# Editing a nanobody against a Bacillota methyltransferase

The target is a methyltransferase from Bacillota, or possibly one domain of it: MCNPPYFAEGSGRASESMAVARSETGCTLAEVVAAAAWCLRTGGAFCLVHRPERLAELLSLMVGAGLEPKRLRLVQHRLEKPPSLVLVEGRKGARPGLEVLPALILTGPDGQDTAEVRRIYHREEN

The starting binder is a nanobody, numbered sequentially along its chain: DVQLVESGGGLVQPGGSLRLSCAASESISSLTAMAWYRQGPGEQRELVAVIFPYDVIFYADSVKGRFTISRDNAKNMVYLLMSNLRPEDTAVYYCNRYDWGPWGQGTQVTVSS

Co-folded model of the target and the binder:
Amino acid sequence: MCNPPYFAEGSGRASESMAVARSETGCTLAEVVAAAAWCLRTGGAFCLVHRPERLAELLSLMVGAGLEPKRLRLVQHRLEKPPSLVLVEGRKGARPGLEVLPALILTGPDGQDTAEVRRIYHREEN
Amino acid sequence: DVQLVESGGGLVQPGGSLRLSCAASESISSLTAMAWYRQGPGEQRELVAVIFPYDVIFYADSVKGRFTISRDNAKNMVYLLMSNLRPEDTAVYYCNRYDWGPWGQGTQVTVSS
Repeated sequence: MCNPPYFAEGSGRASESMAVARSETGCTLAEVVAAAAWCLRTGGAFCLVHRPERLAELLSLMVGAGLEPKRLRLVQHRLEKPPSLVLVEGRKGARPGLEVLPALILTGPDGQDTAEVRRIYHREEN
Repeated sequence: DVQLVESGGGLVQPGGSLRLSCAASESISSLTAMAWYRQGPGEQRELVAVIFPYDVIFYADSVKGRFTISRDNAKNMVYLLMSNLRPEDTAVYYCNRYDWGPWGQGTQVTVSS
């Protein structure tokens, strides 16, 4: 259902922060995870962008619902700042084996978008 | 290793009711989704109902409005109340963790006619 562009080689812009707001409006995290688990076929991917302080709860809900967490990526404004977002991808029916990806750093020391953010933005313009 | 034992099946007339029970050998976390599945003669096993954490519940369209899943974590029990039964509900019913592989023996439900 959800495949944010911020994972792996195909990672998109940090603008997936807007998905976090939608996941909290009108639905609890438990409801969002349950609905995803119900609707996905075996092998289907669930991707969520959320607040890092809710990460433990998110992972627990995903495991309990059979949406095994497979990839995790932290997003932070600058290298020295704590993460502001977490991206989690799970797969329905998969076995354990979480890959923690290198963090996505939005802004470099010069105040400009990092090279990775520029590559993401450039791909979406095409 | 949690063992799950299904019971409560039997022979029932169309329109009748049965309550299936699933006893777990040990405590199951309230954060573990539990499900009922069924397999009819010559058919693939299909999902019937799932109860997720915080009692978020989903049903297959074929049973919606007729079946009710519930659980009592203090008693290590999961239930399926089946009402207004139809011949097509005839199947072996299985309880398991949602999307978990190992299956018990199940409990036979036969709706005659």

No experimental data support the structures or binding outcomes described here; all are predictions.

## A33E/Y98R

Problem: What happens when the binder takes on two charges, glutamate in CDR1 and arginine in CDR3?

Solution: Predicted affinity falls sharply. In the starting design, binder A33 makes a backbone-to-backbone hydrogen bond with target G64, while binder Y98 rests against and hydrogen bonds to target A37 and K92. The edited nanobody cannot be placed reliably, and either edit could be responsible.

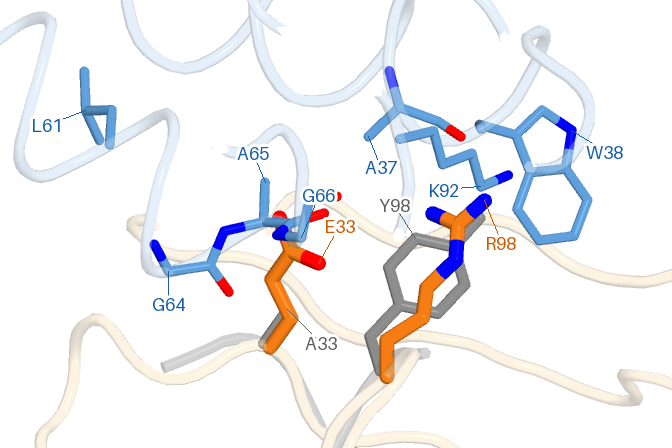
A33E/Y98R overlaid on the earlier pose, with old side chains in gray, new ones in orange and target residues, including A37, G64 and K92, in blue. These views use one predicted model apiece and draw its polar contacts as dashes; some don't hold up in repeat predictions, and the text doesn't count them.

## F52S/Y98I

Problem: How does the binder fare when two aromatic residues become serine in CDR2 and isoleucine in CDR3?

Solution: The modelled interaction gets much weaker, with no convincing bound arrangement. Binder F52 normally covers target A34, A37 and A65, a nonpolar patch that serine probably cannot fill. Isoleucine also lacks the hydrogen-bonding hydroxyl of binder Y98, so the loss cannot be pinned on one edit.

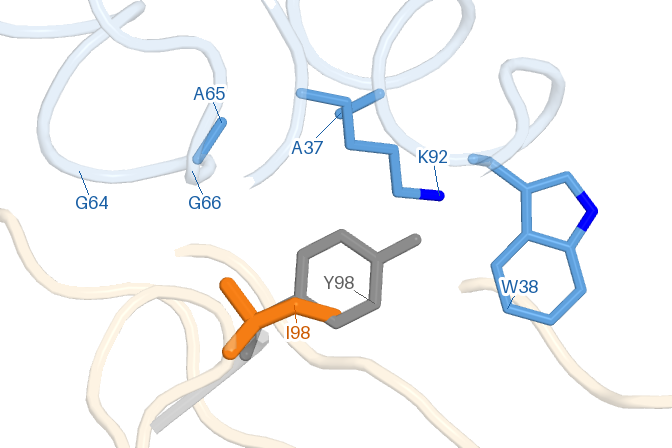
Y98I overlaid on the earlier pose, near target A37, W38 and K92.

## Y59T

Problem: What does a smaller hydroxyl-bearing residue, threonine, do in place of tyrosine 59 in CDR2?

Solution: Predicted affinity rises, and Y59T becomes the running best. Both the old and new side chains only graze target W38, so the contacts do not explain the gain.

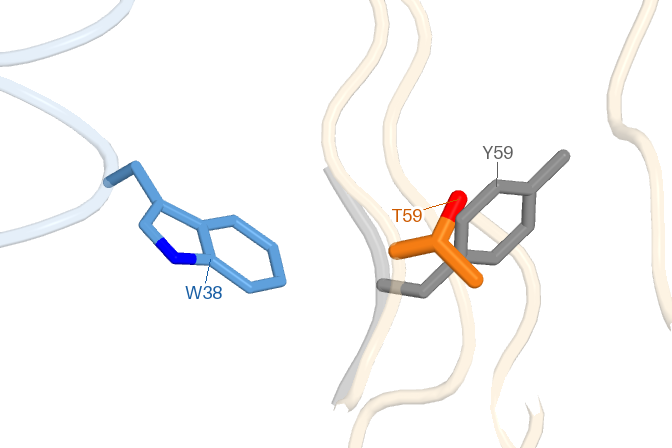
Y59T beside target W38.

## F58Y

Problem: Next door in CDR2, what is the effect of adding a hydroxyl to phenylalanine 58?

Solution: This design underperforms the running best in silico by a wide margin. Binder F58 lies against target A34, A35 and W38, whereas the tyrosine version finds no dependable fit. A hydroxyl fixed at the tip of a rigid ring may crowd this surface or end up buried without a partner.

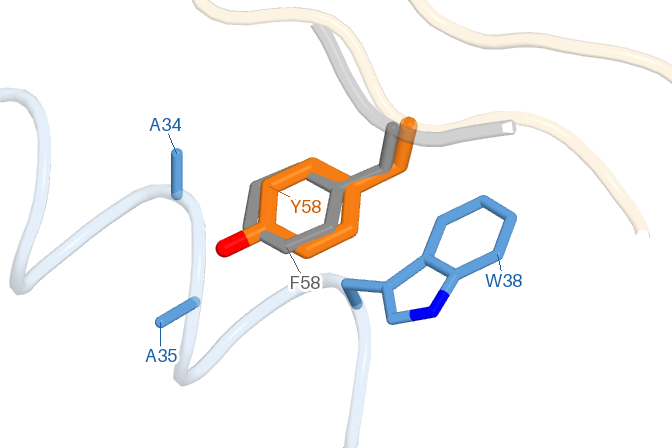
F58Y with target A34, A35 and W38.

## A33Q

Problem: How does glutamine, polar but uncharged, compare with alanine 33 in CDR1?

Solution: Predicted affinity decreases steeply, and the binder's placement becomes uncertain. The hydrogen bond from binder A33 to target G64 joins two backbones, so the chains must approach closely. Glutamine has the same backbone atoms, but its longer side chain probably obstructs that approach.

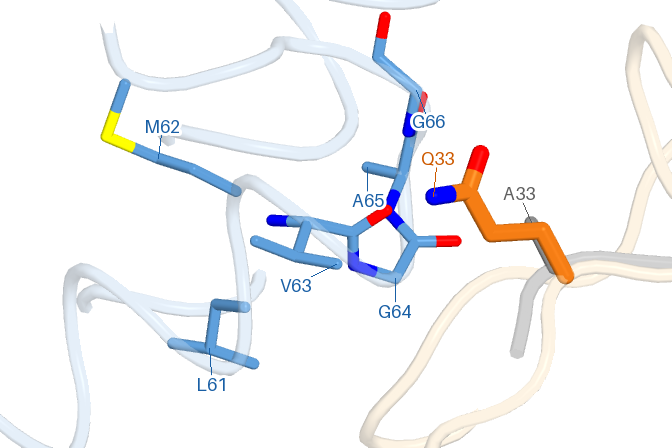
A33Q superimposed on the earlier pose, alongside target L61 through G66.

## F52Y

Problem: What follows when phenylalanine 52 in CDR2 becomes tyrosine?

Solution: The modelled interaction gets far weaker. In the running best, binder F52 nestles among target A34, A37, W38 and A65, but no trustworthy complex emerges with tyrosine. Only a hydroxyl separates the two residues, which suggests a snug, greasy site with little tolerance for polarity.

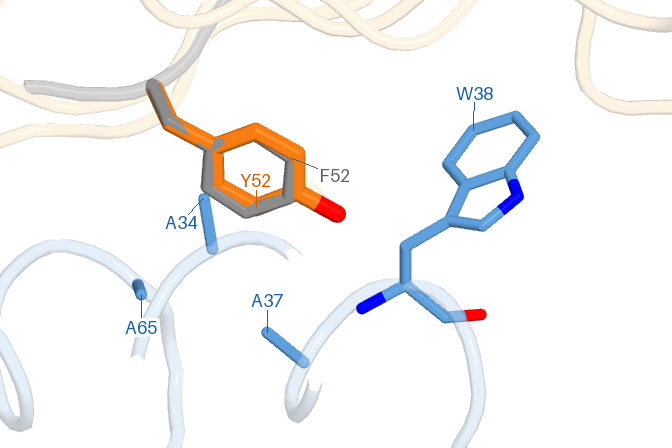
F52Y on the earlier pose, among target A34, A37, W38 and A65.

## L31K/A33W

Problem: What comes of putting both lysine and tryptophan into CDR1?

Solution: Predicted affinity falls a long way, leaving no clear binding mode. Binder L31 only brushes target S60 and G64, while binder A33 holds the backbone bond to G64. Tryptophan plausibly crowds that bond, as glutamine may, although the lysine could also contribute.

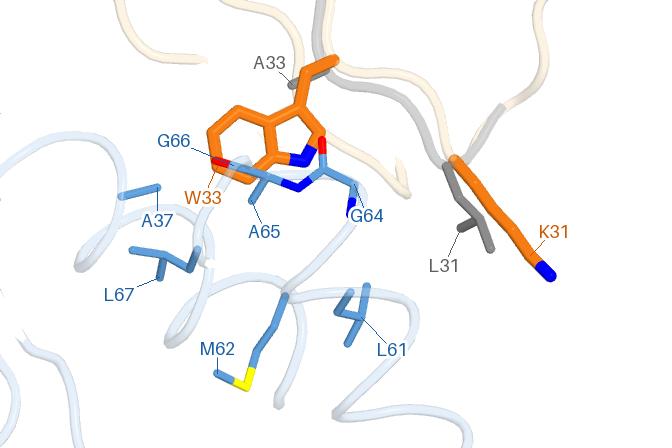
L31K/A33W overlaid on the earlier pose, near target L61, G64 and A65.

## F58K

Problem: How does a flexible, positively charged lysine fare in place of phenylalanine 58 in CDR2?

Solution: Predicted affinity increases, and the running best now carries F58K/Y59T. Binder K58 gives up the ring's contact with target A34 but still leans on A35 and W38. Its hydrocarbon stem can likely supply that packing while the charged tip bends toward water, a freedom tyrosine lacks.

Elsewhere, binder P53 gains a contact with target G64, and binder Y54 gains a hydrogen bond to target E57. Some of the benefit may therefore come from the loop settling differently.

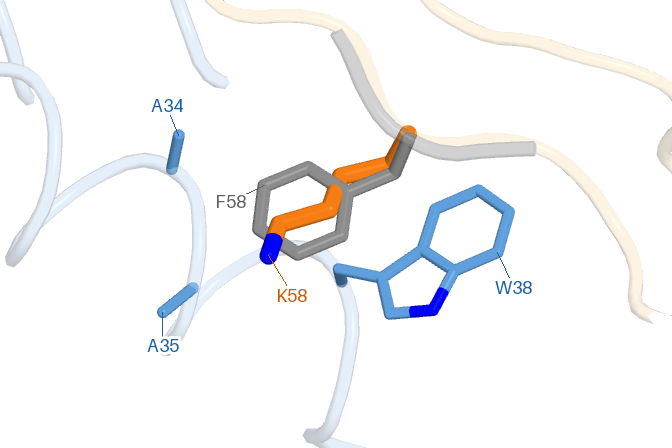
F58K with target A34, A35 and W38.

## V50E/D99W

Problem: What if CDR2 gains an acidic residue while CDR3 trades one for tryptophan?

Solution: The design heavily underperforms in silico and has no credible docked position. Binder V50 sits against target W38, where glutamate would probably bury a charge against the ring. Binder D99 makes only glancing contact with target K92 at this stage, but tryptophan removes a complementary charge and adds bulk. Either edit, or both, may matter.

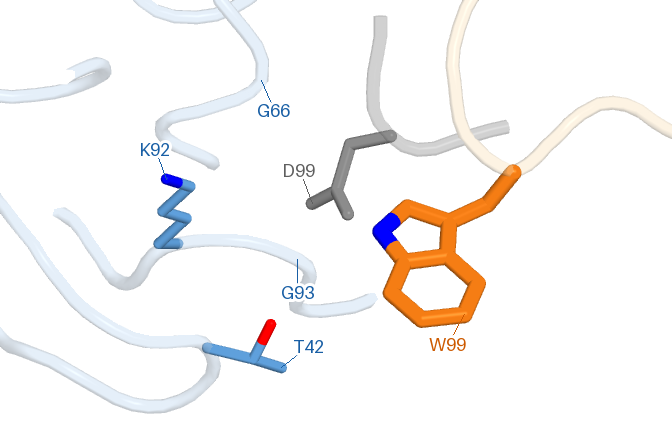
D99W on the earlier pose, near target T42, G66, K92 and G93.

## Y98K

Problem: What does lysine do in place of tyrosine 98 in CDR3?

Solution: Predicted affinity is about unchanged, so the running best keeps tyrosine. Binder Y98 contacts target A37 and K92, hydrogen bonding to K92 and to the backbone of A37. Lysine loses all of this and brings a positive charge close to target K92. The contacts do not explain why that costs so little, but the result suggests the tyrosine's bonds are dispensable.

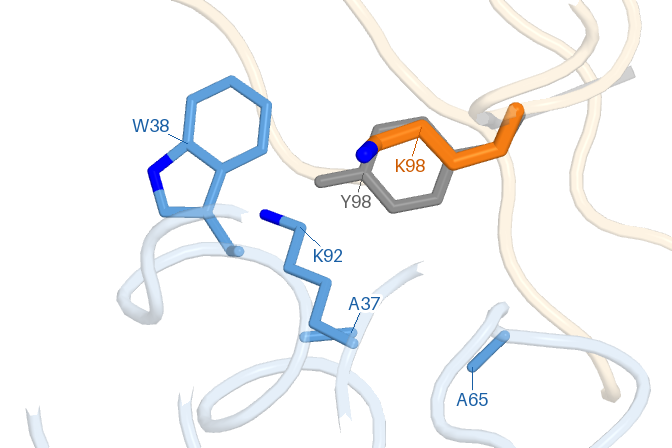
Y98K with target A37, W38, A65 and K92.

## V50A/Y98V

Problem: How does the binder respond to two smaller side chains, alanine in CDR2 and valine in CDR3?

Solution: The modelled interaction gets stronger, and both edits join F58K/Y59T in the running best. Binder A50 still meets target W38, as valine does. Binder V98 drops the tyrosine's hydrogen bonds and merely skims target A65 and K92. Less bulk may let the surfaces seat more comfortably, though this design alone cannot divide the credit.

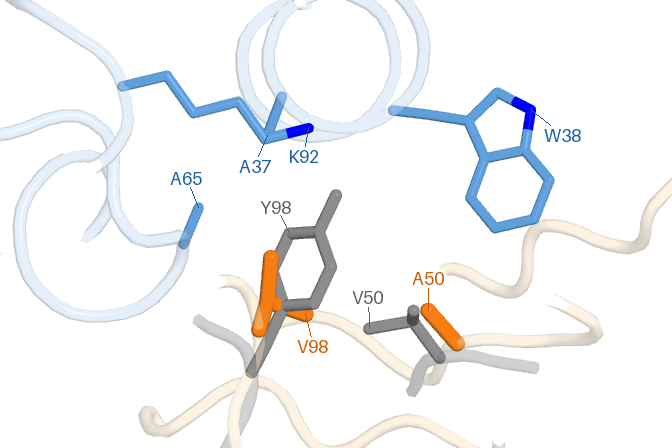
V50A/Y98V with target A37, W38, A65 and K92.

## Y54L

Problem: What changes when tyrosine 54 in CDR2 becomes a purely nonpolar leucine?

Solution: Predicted affinity holds roughly steady, and the edit is not kept. Leucine preserves the packing against target A30 and L61 but cannot hydrogen bond to target E57, and binder P53 loses its contact with L61. Nonpolar coverage seems to matter more here than the hydrogen bond.

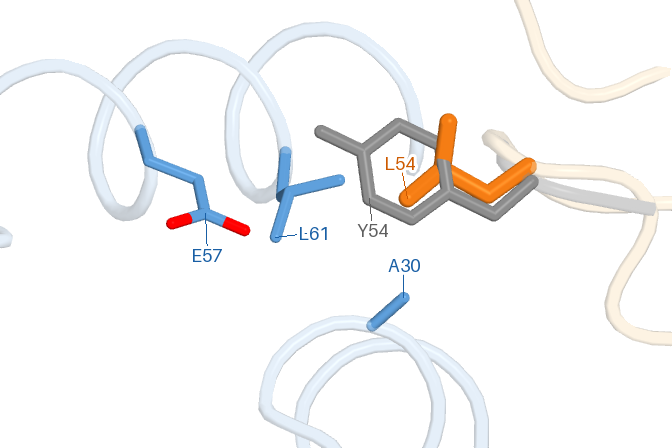
Y54L with target A30, E57 and L61.

## L31G/V98Y

Problem: What results from glycine in CDR1 together with a return to tyrosine in CDR3?

Solution: Predicted affinity decreases greatly, and the complex is no longer well defined. Both replaced residues make only light contact, binder L31 with target S60 and G64, and binder V98 with target A65 and K92. Glycine may loosen CDR1, or tyrosine may fit poorly now that binder position 50 is alanine. The pair leaves this unresolved.

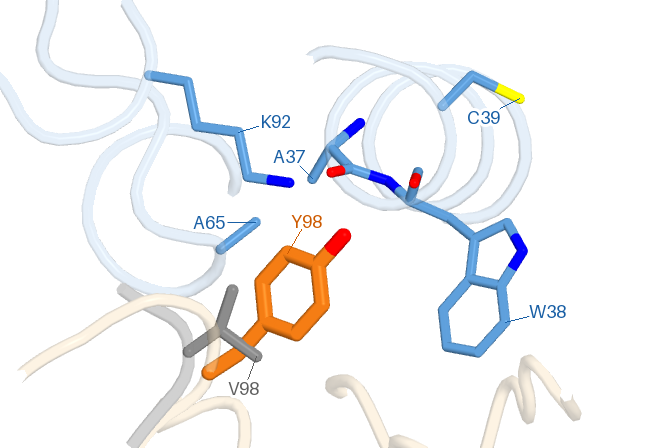
V98Y superimposed on the earlier pose, near target A37, W38, A65 and K92.

## D99I

Problem: How does isoleucine compare with aspartate 99 in CDR3?

Solution: The modelled interaction gets much weaker. In the running best, binder D99 now presses against target K92 and forms a salt bridge with it. Isoleucine cannot pair with that positive charge, a likely reason this design has no reliable placement.

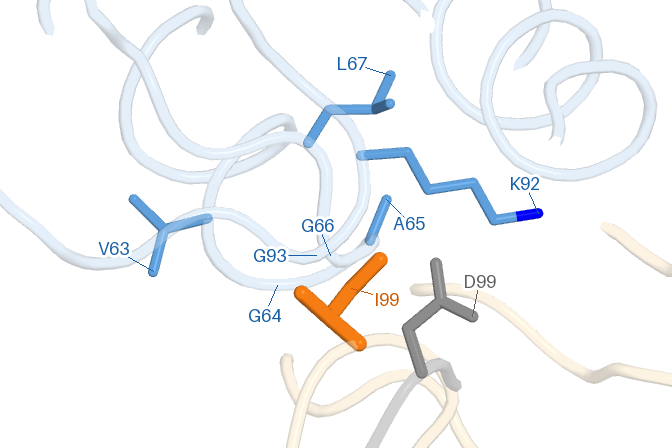
D99I on the earlier pose, near target G66, K92 and G93.

## L31G/D99I

Problem: What happens when the same CDR3 isoleucine is combined with glycine 31 in CDR1?

Solution: Predicted affinity again falls far below that of the running best, with no convincing complex. The edits remove both the salt bridge partner of target K92 and the leucine that brushes target S60 and G64. Since D99I alone causes a large predicted loss, this says little about the glycine.

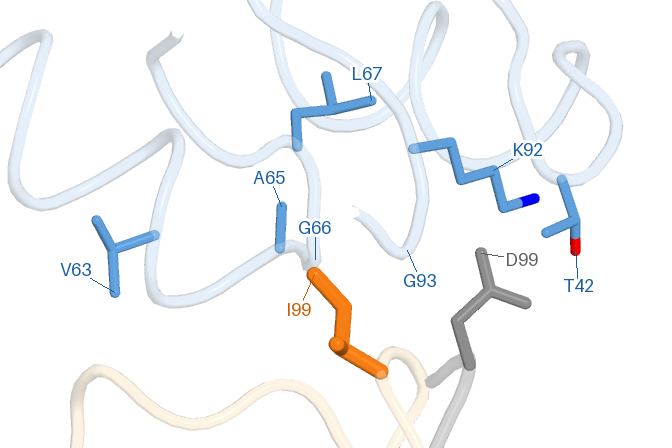
D99I overlaid on the earlier pose, near target T42, K92 and G93.

## A50V

Problem: What does restoring the original valine at position 50 in CDR2 do?

Solution: The design underperforms the running best in silico, so alanine stays. This reversal isolates position 50 and shows that alanine is favored when binder position 98 is valine. Both side chains contact target W38, so the difference probably lies in fit, with valine's extra methyl groups leaving the ring less room.

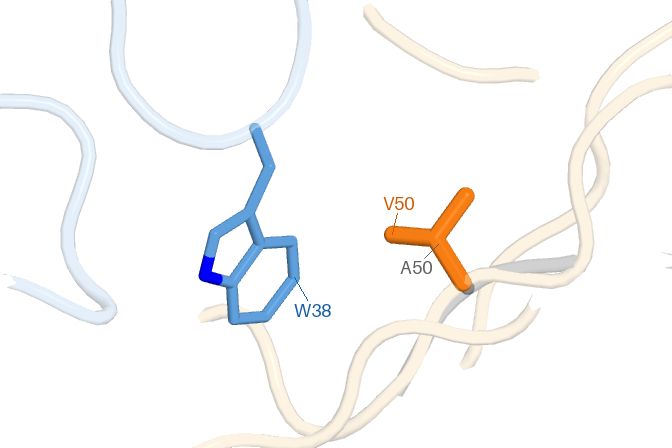
A50V beside target W38, with the old binder overlaid on the new pose.

## F52N

Problem: How does asparagine fare in place of phenylalanine 52 in CDR2?

Solution: Predicted affinity decreases sharply, and the binder cannot be positioned with confidence. A short, polar amide is probably a poor substitute for a ring spanning target A34, A37, W38 and A65. That reading agrees with the serine and tyrosine designs, which also bring polarity to this site.

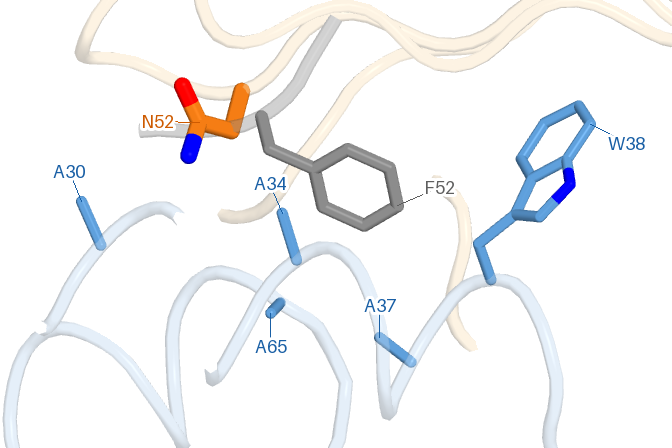
F52N on the earlier pose, among target A34, A37, W38 and A65.

## V50A/F58K/Y59T/Y98V

The overall best design carries V50A/F58K/Y59T/Y98V: DVQLVESGGGLVQPGGSLRLSCAASESISSLTAMAWYRQGPGEQRELVAAIFPYDVIKTADSVKGRFTISRDNAKNMVYLLMSNLRPEDTAVYYCNRVDWGPWGQGTQVTVSS

It far outperforms the starting nanobody in silico, although confidence in its predicted interface is only moderate.

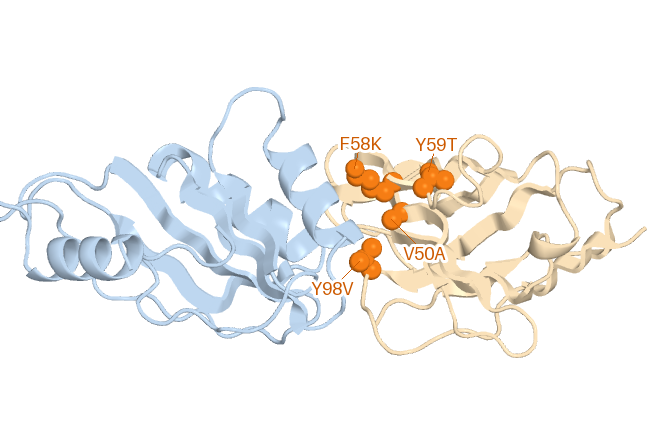
The whole final complex, with the target in pale blue, the binder in pale orange and the V50A/F58K/Y59T/Y98V side chains as orange spheres.

## What this target wants from a binder

The predictions favor a largely nonpolar CDR2 surface laid across the target's helices. At its center, binder F52 covers target A34, A37, W38 and A65, and no tested replacement is tolerated. Binder P53, Y54 and V56 extend the coverage toward target A30 and L61, with leucine about as good as tyrosine at position 54.

Around target W38, the favored binder residues are framework L47, a small alanine at 50 and a flexible lysine at 58. Threonine is preferred to tyrosine at 59, for reasons the contacts do not reveal.

Two polar contacts appear to anchor this surface: the backbone bond from a small binder A33 to target G64, and the salt bridge from an acidic binder D99 to target K92. Binder position 98 does not seem to need hydrogen bonds, and valine serves there alongside A50.

On the binder, the predictions argue against larger residues at 33, polar residues at 52, tyrosine at 58 and nonpolar replacements at 99. Glutamate at 50 and replacements for L31 also deserve caution, though they appear only in paired edits and their own effects remain unknown.